Q: The target is the ribosome assembly RNA-binding protein YhbY from a Clostridiales bacterium: MLTAQNRAVLKGIATNLKDLVFVGKEGVTDNVITQVNDNLFAHELIKIKVQRSVNDEIKQIANTLAEKCDAEVVSIIGSKILLYKYTSKPKFNHLI

The starting antibody Fv, numbered sequentially along each chain, is: VH: EVQLQQPGPVLVKPGASVRMSCKASGYTFNNYFMNWVKQSHGKSLEWIGIIYPNFDLIKYNQKFKGKATLTVDTSSSTAYMELNSLTSEDSAVYYCTRKLYPPESDSLFEYWGQGTSVTVSS VL: DVVLTQTPLSLPVNIGDQASISCKSTKSVLSEFGVNLLDWYLQKPGQSPQLLIYLASYRASGVPDRFSGSGSGTDFTLKISRVEAEDLGVYYCFQSLDGGTFGSGTKLEIK

Predicted structure:
Amino acid sequence: MLTAQNRAVLKGIATNLKDLVFVGKEGVTDNVITQVNDNLFAHELIKIKVQRSVNDEIKQIANTLAEKCDAEVVSIIGSKILLYKYTSKPKFNHLI
Amino acid sequence: EVQLQQPGPVLVKPGASVRMSCKASGYTFNNYFMNWVKQSHGKSLEWIGIIYPNFDLIKYNQKFKGKATLTVDTSSSTAYMELNSLTSEDSAVYYCTRKLYPPESDSLFEYWGQGTSVTVSS
Amino acid sequence: DVVLTQTPLSLPVNIGDQASISCKSTKSVLSEFGVNLLDWYLQKPGQSPQLLIYLASYRASGVPDRFSGSGSGTDFTLKISRVEAEDLGVYYCFQSLDGGTFGSGTKLEIK
């Protein structure tokens, strides 16, 4: 479970990261879930861009991805979702 | 203990290039952000750029685009900065620095190398 | 371009005084995620800079609680509640919202 301080640190790190995953009008597909899982394993912290056409559902999208990928939602703001998952990747130097 | 080791002072001629290292030790460093900072003659600090290979992130201060090139060799935990086409305005101390949130810690650490002094002499 | 203006440029103090340093930015440093990407550094003579405060108000590891940061957006303040001899040096603010920019520095020195 992330503390308020951990959330702030992750938000600071994320500001300059690229959007690695995009969620389009089809919403949370199996392909999106696979991309999220792969990127969380590789990086721990990922920024997800939600297409304008489905942005009204952004909270539902974030919660679905967090549940399906066993991750934590760090932030939902505008059209962006920030997800965090401690990675089991060997010799990974963890962000928090 | 985490350390960033930088080489000692370097004298170079105008027009030459210099490549300086920043070797990280203490912990595995494959996911570290590395920043480079310039300081001329005890003046204010200037941010040069940041590299983080795990995110394919390289950003430069616009002032240093074309002047500085940042790379990382993750197998040796070493970051490099190359400065090309040196002039007297490039004479400065150059620092590498990084933030780290170590396991078992509630607090953020920031580590700085001791700096590499570059002198460009006519 | 983001410019950080520090005031004062020189701050003479006696040991035990309270000190206050201002950093004003030409552009908001509040990120899309609601955190202020503004840090404070101290550079003691002959040393590399050291981080004091990150994200405007969080103290870095090992930094005494007499140091506090505050502010948001464009206006930030570093306070030292009781200056000690080890606090003397040059203080810099730094923004990292868009690239990176250091302020011009504030020298904290004995009266």

All structures here, and all verdicts on binding, are computed rather than measured.

Would VH N30D+F55Y make the binder better?

A: Probably, yes, and this variant becomes the running best. In CDR-H2, Tyr55 still lies against the target's Leu17 and His43, while its added hydroxyl allows a hydrogen bond to the Leu45 backbone. In CDR-H1, Asp30 makes a backbone-to-backbone hydrogen bond with target Lys91, which Asn30 only grazed, though VH Thr28 loses touch with that lysine. Either change could explain the gain.

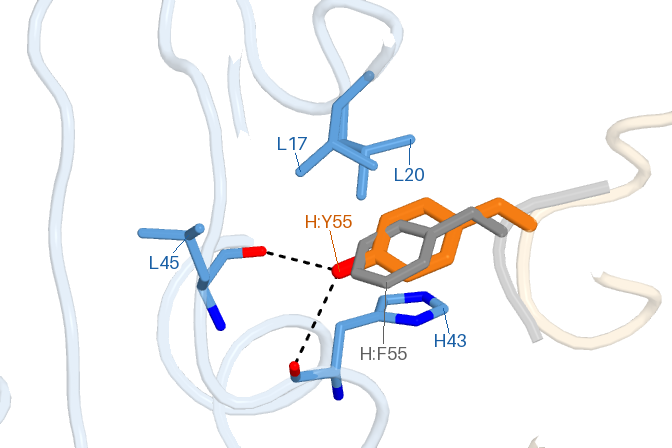
VH F55Y near target Leu17, Leu20, His43 and Leu45, with the old side chain gray, the new one orange and the target's residues blue. Here and below, any dashes link polar atoms that lie close in one sampled model; the description keeps to bonds found in a majority of the models.

Q: Would you expect VH F29W with VL F33L+V35P to help the binder engage the target?

A: No, it should hinder engagement. VL Phe33, in CDR-L1, nestles among the target's Lys11, Ala14, Thr15, Lys47, Ile77 and Leu82. The smaller leucine reaches only part of that patch, and neighboring VL Glu32 loses its salt bridge to Lys47. VH Trp29 gives up most of Phe29's contact with target Lys91 to Asn93, while VL Pro35 keeps valine's partners.

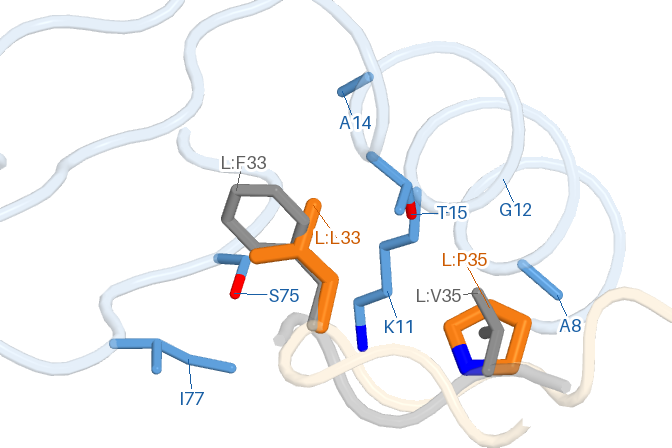
VL F33L+V35P beside target Ala8, Lys11, Ala14 and Ile77.

Q: Does VH N31F with VL F33D give better affinity than the running best has?

A: No, predicted affinity is far poorer. VL Asp33 hydrogen-bonds to target Ser75 but abandons much of the ring's patch, and the Lys47 salt bridge goes again. A short, charged group probably suits this partly hydrophobic surface badly. VH Phe31 also loses Asn31's hold on target Phe92 and Asn93.

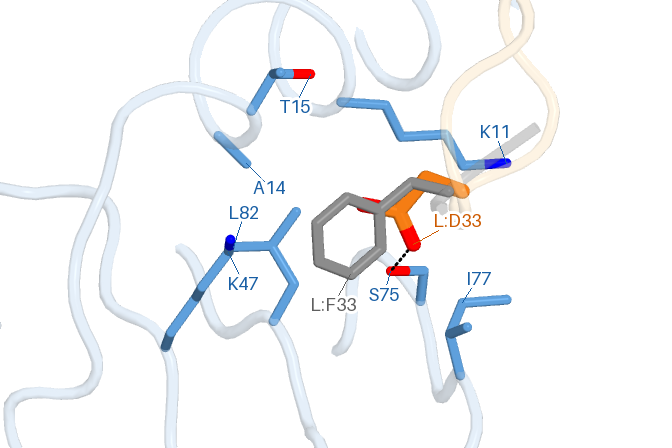
VL F33D among target Lys11, Lys47, Ser75 and Leu82.

Q: Does VL E32I+L55F leave binding unchanged?

A: No, predicted binding falls sharply. Isoleucine cannot replace Glu32's salt bridges to target Lys47 and Lys80. In CDR-L2, Phe55 extends leucine's contact from target Ala8 to Val9 and Gly12, but VL Val35 and Tyr54 lose their own contacts with that helix. Lost charge pairing and crowding are both plausible causes.

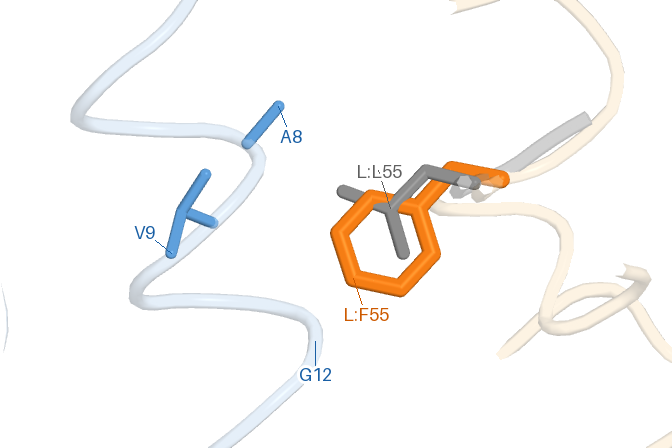
VL L55F against target Ala8, Val9 and Gly12.

Q: Where does the VH Y55T+L100T variant land relative to the running best?

A: Below it, in the predictions. Threonine seems too short to stand in for Tyr55, whose contacts with target Leu17, His43 and Leu45 all vanish. In CDR-H3, Leu100 only brushed target Asn93, and Thr100 has no lasting partner.

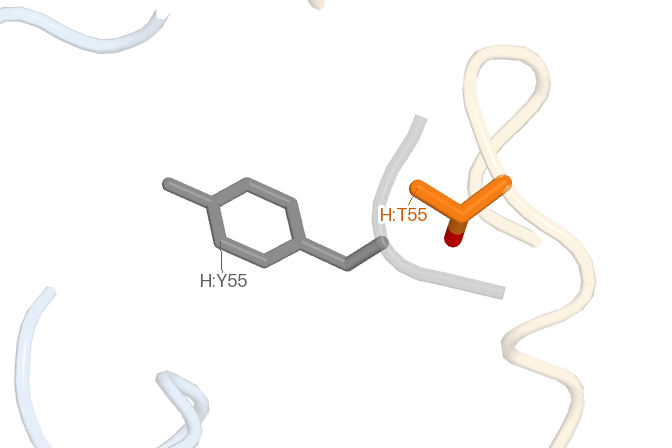
VH Y55T, with the old binder laid onto the new pose and no target residue close enough to draw.

Q: Would VL L37I+Y54F+L55R leave the binder binding any differently?

A: Yes, far more weakly by prediction, with no reliable pose to inspect. In the running best, Leu37 rests on target Gly12 and Thr15, framework Tyr54 hydrogen-bonds to Gln5, and Leu55 covers Ala8. Different branching, a missing hydroxyl or a bulky charge could each upset this fit along the helix.

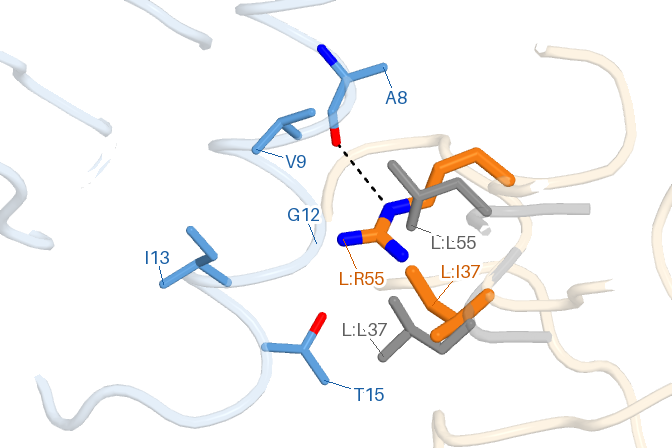
VL L55R and L37I near target Ala8, Gly12 and Thr15.

Q: Would VH N31L with VL F33N+Y58Q make the binder better?

A: Probably not; it looks far worse, and the complex cannot be modelled with confidence. The changes remove VL Phe33's ring from its patch, VL Tyr58's ring from target Gln5 and Ala8, and the VH Asn31 amide that bonded to the Asn93 backbone. Their effects cannot be separated.

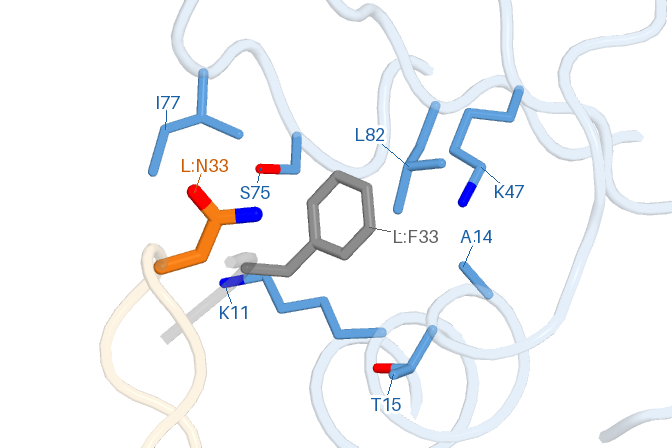
VL F33N, laid onto the earlier design's pose, near target Lys11, Ala14, Lys47 and Leu82.

Q: Would you expect VH L100D+D106N to help engagement?

A: Yes, it should help, and both changes carry forward. Asp100 turns leucine's glancing contact with target Asn93 into a hydrogen bond, so a polar group may suit this spot. Asn106 loses Asp106's backbone hydrogen bond to target Gln5, while VH Tyr55 picks up Lys18. Neither change is tested alone.

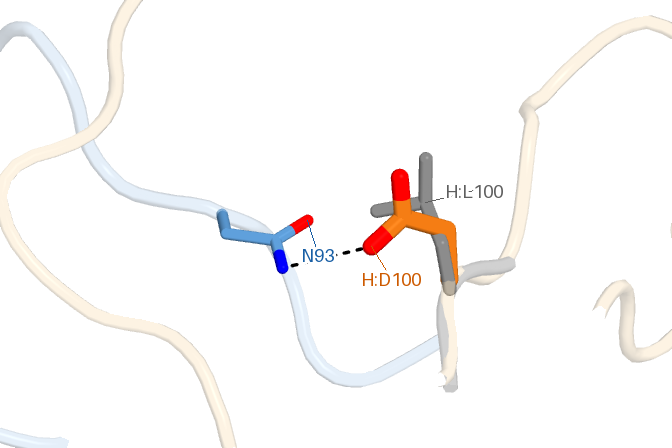
VH L100D beside target Asn93.

Q: Does VH F29S+Y101W with VL E32L give better affinity than the running best has?

A: No, much poorer computed affinity. VL Leu32 touches target Ile77 but cannot pair with Lys47, echoing the loss with isoleucine there. VH Tyr101 lay against target Leu95 and Ile96, whereas the larger tryptophan only skims Val9 and Leu95. VH Ser29 keeps Asn93 but loses Phe92.

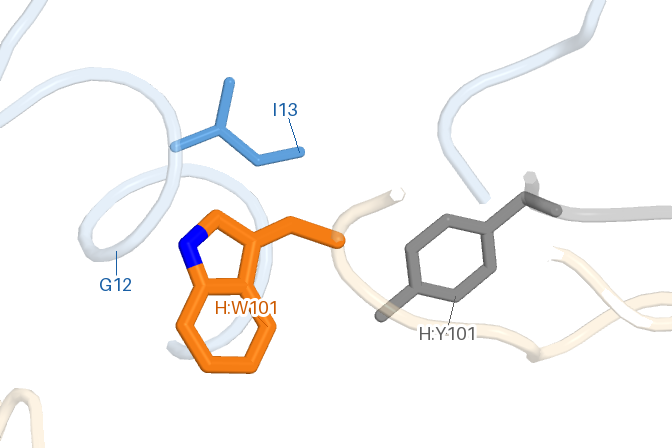
VH Y101W with target Gly12 and Ile13, the old binder laid onto the new pose.

Q: Does VH F29L+Y32F+P102I leave binding unchanged?

A: No, predicted binding goes up, making this the running best. The contacts do not explain why. Leu29 loses target Phe92 and Asn93, Phe32 grazes Asn93 as tyrosine did, and position 102 has no stable partner before or after. VH Leu108 gains target Val9, but the hydrogen bonds from VH Asp100 and VL Tyr54 disappear. A shift in loop shape is one possibility.

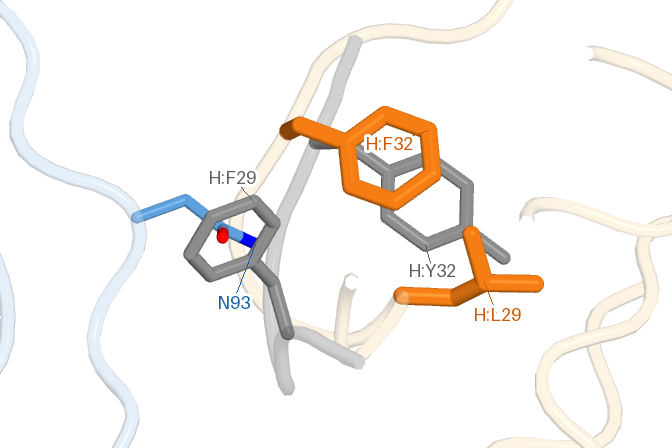
VH F29L+Y32F near target Asn93, with the old binder laid onto the new pose.

Q: Where does VH N54L with VL L97V land relative to the running best?

A: On par, by prediction, so it is not kept. VH Asn54 hydrogen-bonds to target His43 and the Ala42 backbone. Leu54 bonds to His43 through its own backbone and leans on His43 and Phe92, so packing may make up for lost polar contact. VL position 97 stays marginal, near target Thr15.

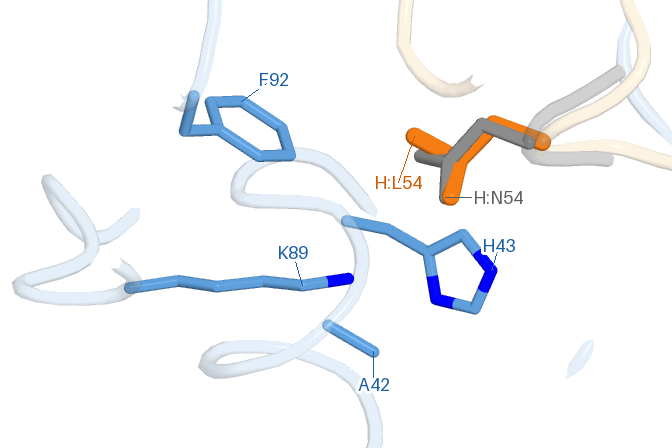
VH N54L among target Ala42, His43, Lys89 and Phe92.

Q: Would VH Y27Q+N31F leave the binder binding any differently?

A: No, the models show essentially no difference, and the running best stays. Neither residue at 27 holds the target. Phe31 keeps target Phe92 but drops the hydrogen bond to Asn93, which therefore seems dispensable. That points toward VL F33D in the earlier loss involving N31F, although the surrounding design has since changed.

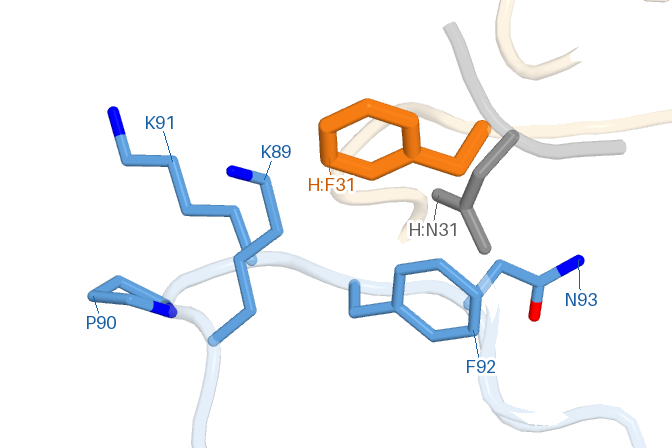
VH N31F beside target Lys91, Phe92 and Asn93.

Q: Would VH N54Y+N106H with VL Y54V make the binder better?

A: Probably not; it looks worse. VH Tyr54 lies against target Lys89 and Phe92 but, unlike leucine, keeps no bond to His43. VH Asn106 hydrogen-bonds to target Asn6 in the running best; histidine does not, and VH Tyr101 loses its bond to Asn6 too. VL Val54 gives up only a faint contact with Val9. The lost hydrogen bonds may be the main cost.

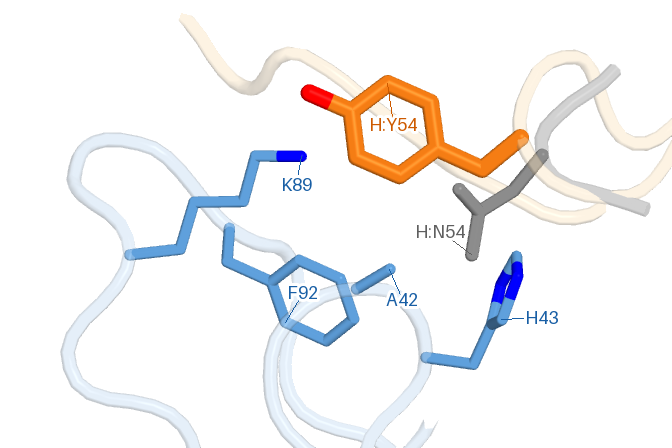
VH N54Y near target Ala42, His43, Lys89 and Phe92.

Q: Would you expect VH Y101G with VL L55R to help engagement?

A: No, it should hinder it badly, and no trustworthy pose emerges. Glycine removes the side chain that bonded to target Asn6 and covered Ile96. Arginine again puts a long, charged group where leucine met the small, nonpolar Ala8. Either could be enough.

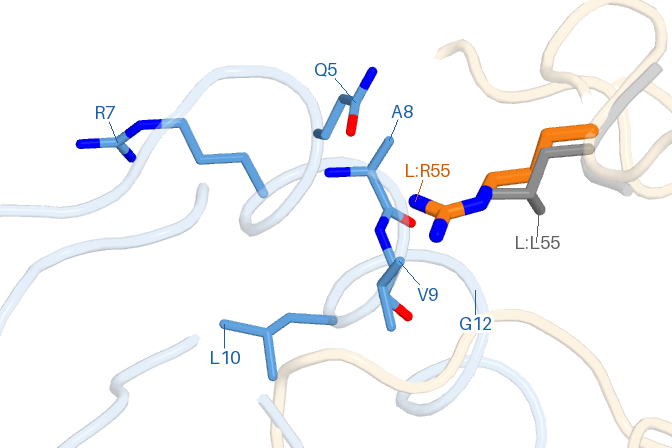
VL L55R, laid onto the earlier design's pose, near target Gln5, Arg7, Ala8 and Val9.

Q: Does VH Y27F with VL Y58L give better affinity than the running best has?

A: No, predicted affinity is about equal, so neither is kept. VH position 27 again makes no lasting contact. VL Leu58 holds target Gln5 but releases Ala8, while VH Phe33 and Tyr55 gain Leu17 and Lys18, respectively. A ring at VL 58 appears optional.

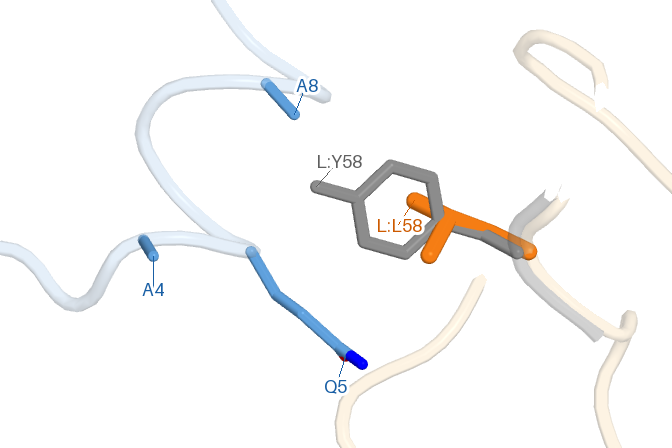
VL Y58L beside target Ala4, Gln5 and Ala8.

Q: Which design is best overall?

A: The one carrying VH F29L+N30D+Y32F+F55Y+L100D+P102I+D106N, with VL unchanged. It is predicted to bind far better than the start, with a confidently modelled interface: VH: EVQLQQPGPVLVKPGASVRMSCKASGYTLDNFFMNWVKQSHGKSLEWIGIIYPNYDLIKYNQKFKGKATLTVDTSSSTAYMELNSLTSEDSAVYYCTRKDYIPESNSLFEYWGQGTSVTVSS VL: DVVLTQTPLSLPVNIGDQASISCKSTKSVLSEFGVNLLDWYLQKPGQSPQLLIYLASYRASGVPDRFSGSGSGTDFTLKISRVEAEDLGVYYCFQSLDGGTFGSGTKLEIK

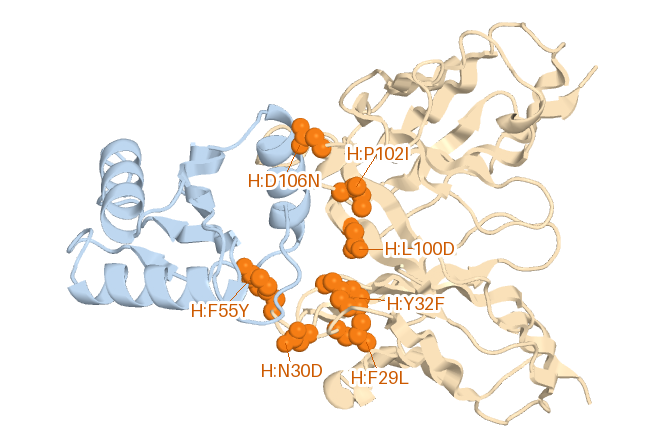
The final complex, with the target pale blue, the binder pale orange and side chains that differ from the start as orange spheres.

Q: What does this target want from a binder?

A: Changes always came in groups, so the preferences at single positions are inferences. In VL, the predictions favor an acid at 32 facing target Lys47 and Lys80, and an aromatic ring at 33 against Lys11, Ala14, Lys47 and Leu82. They also favor modest hydrophobic side chains, Val35, Leu37 and Leu55, along the helix from Ala8 to Thr15.

In VH, they favor Tyr55 for target Leu17, Leu20, His43 and the Leu45 backbone, and asparagine or leucine at 54 beside His43. Tyr101 and Asn106 supply hydrogen bonds to target Asn6, with Tyr101 also covering Ile96. VH 27 and 31 and VL 58 and 97 look more forgiving.

The predictions argue against making VL 32 hydrophobic, shrinking VL 33, putting bulk or positive charge at VL 55, shortening VH 55, or swapping VH Tyr101 for glycine or tryptophan.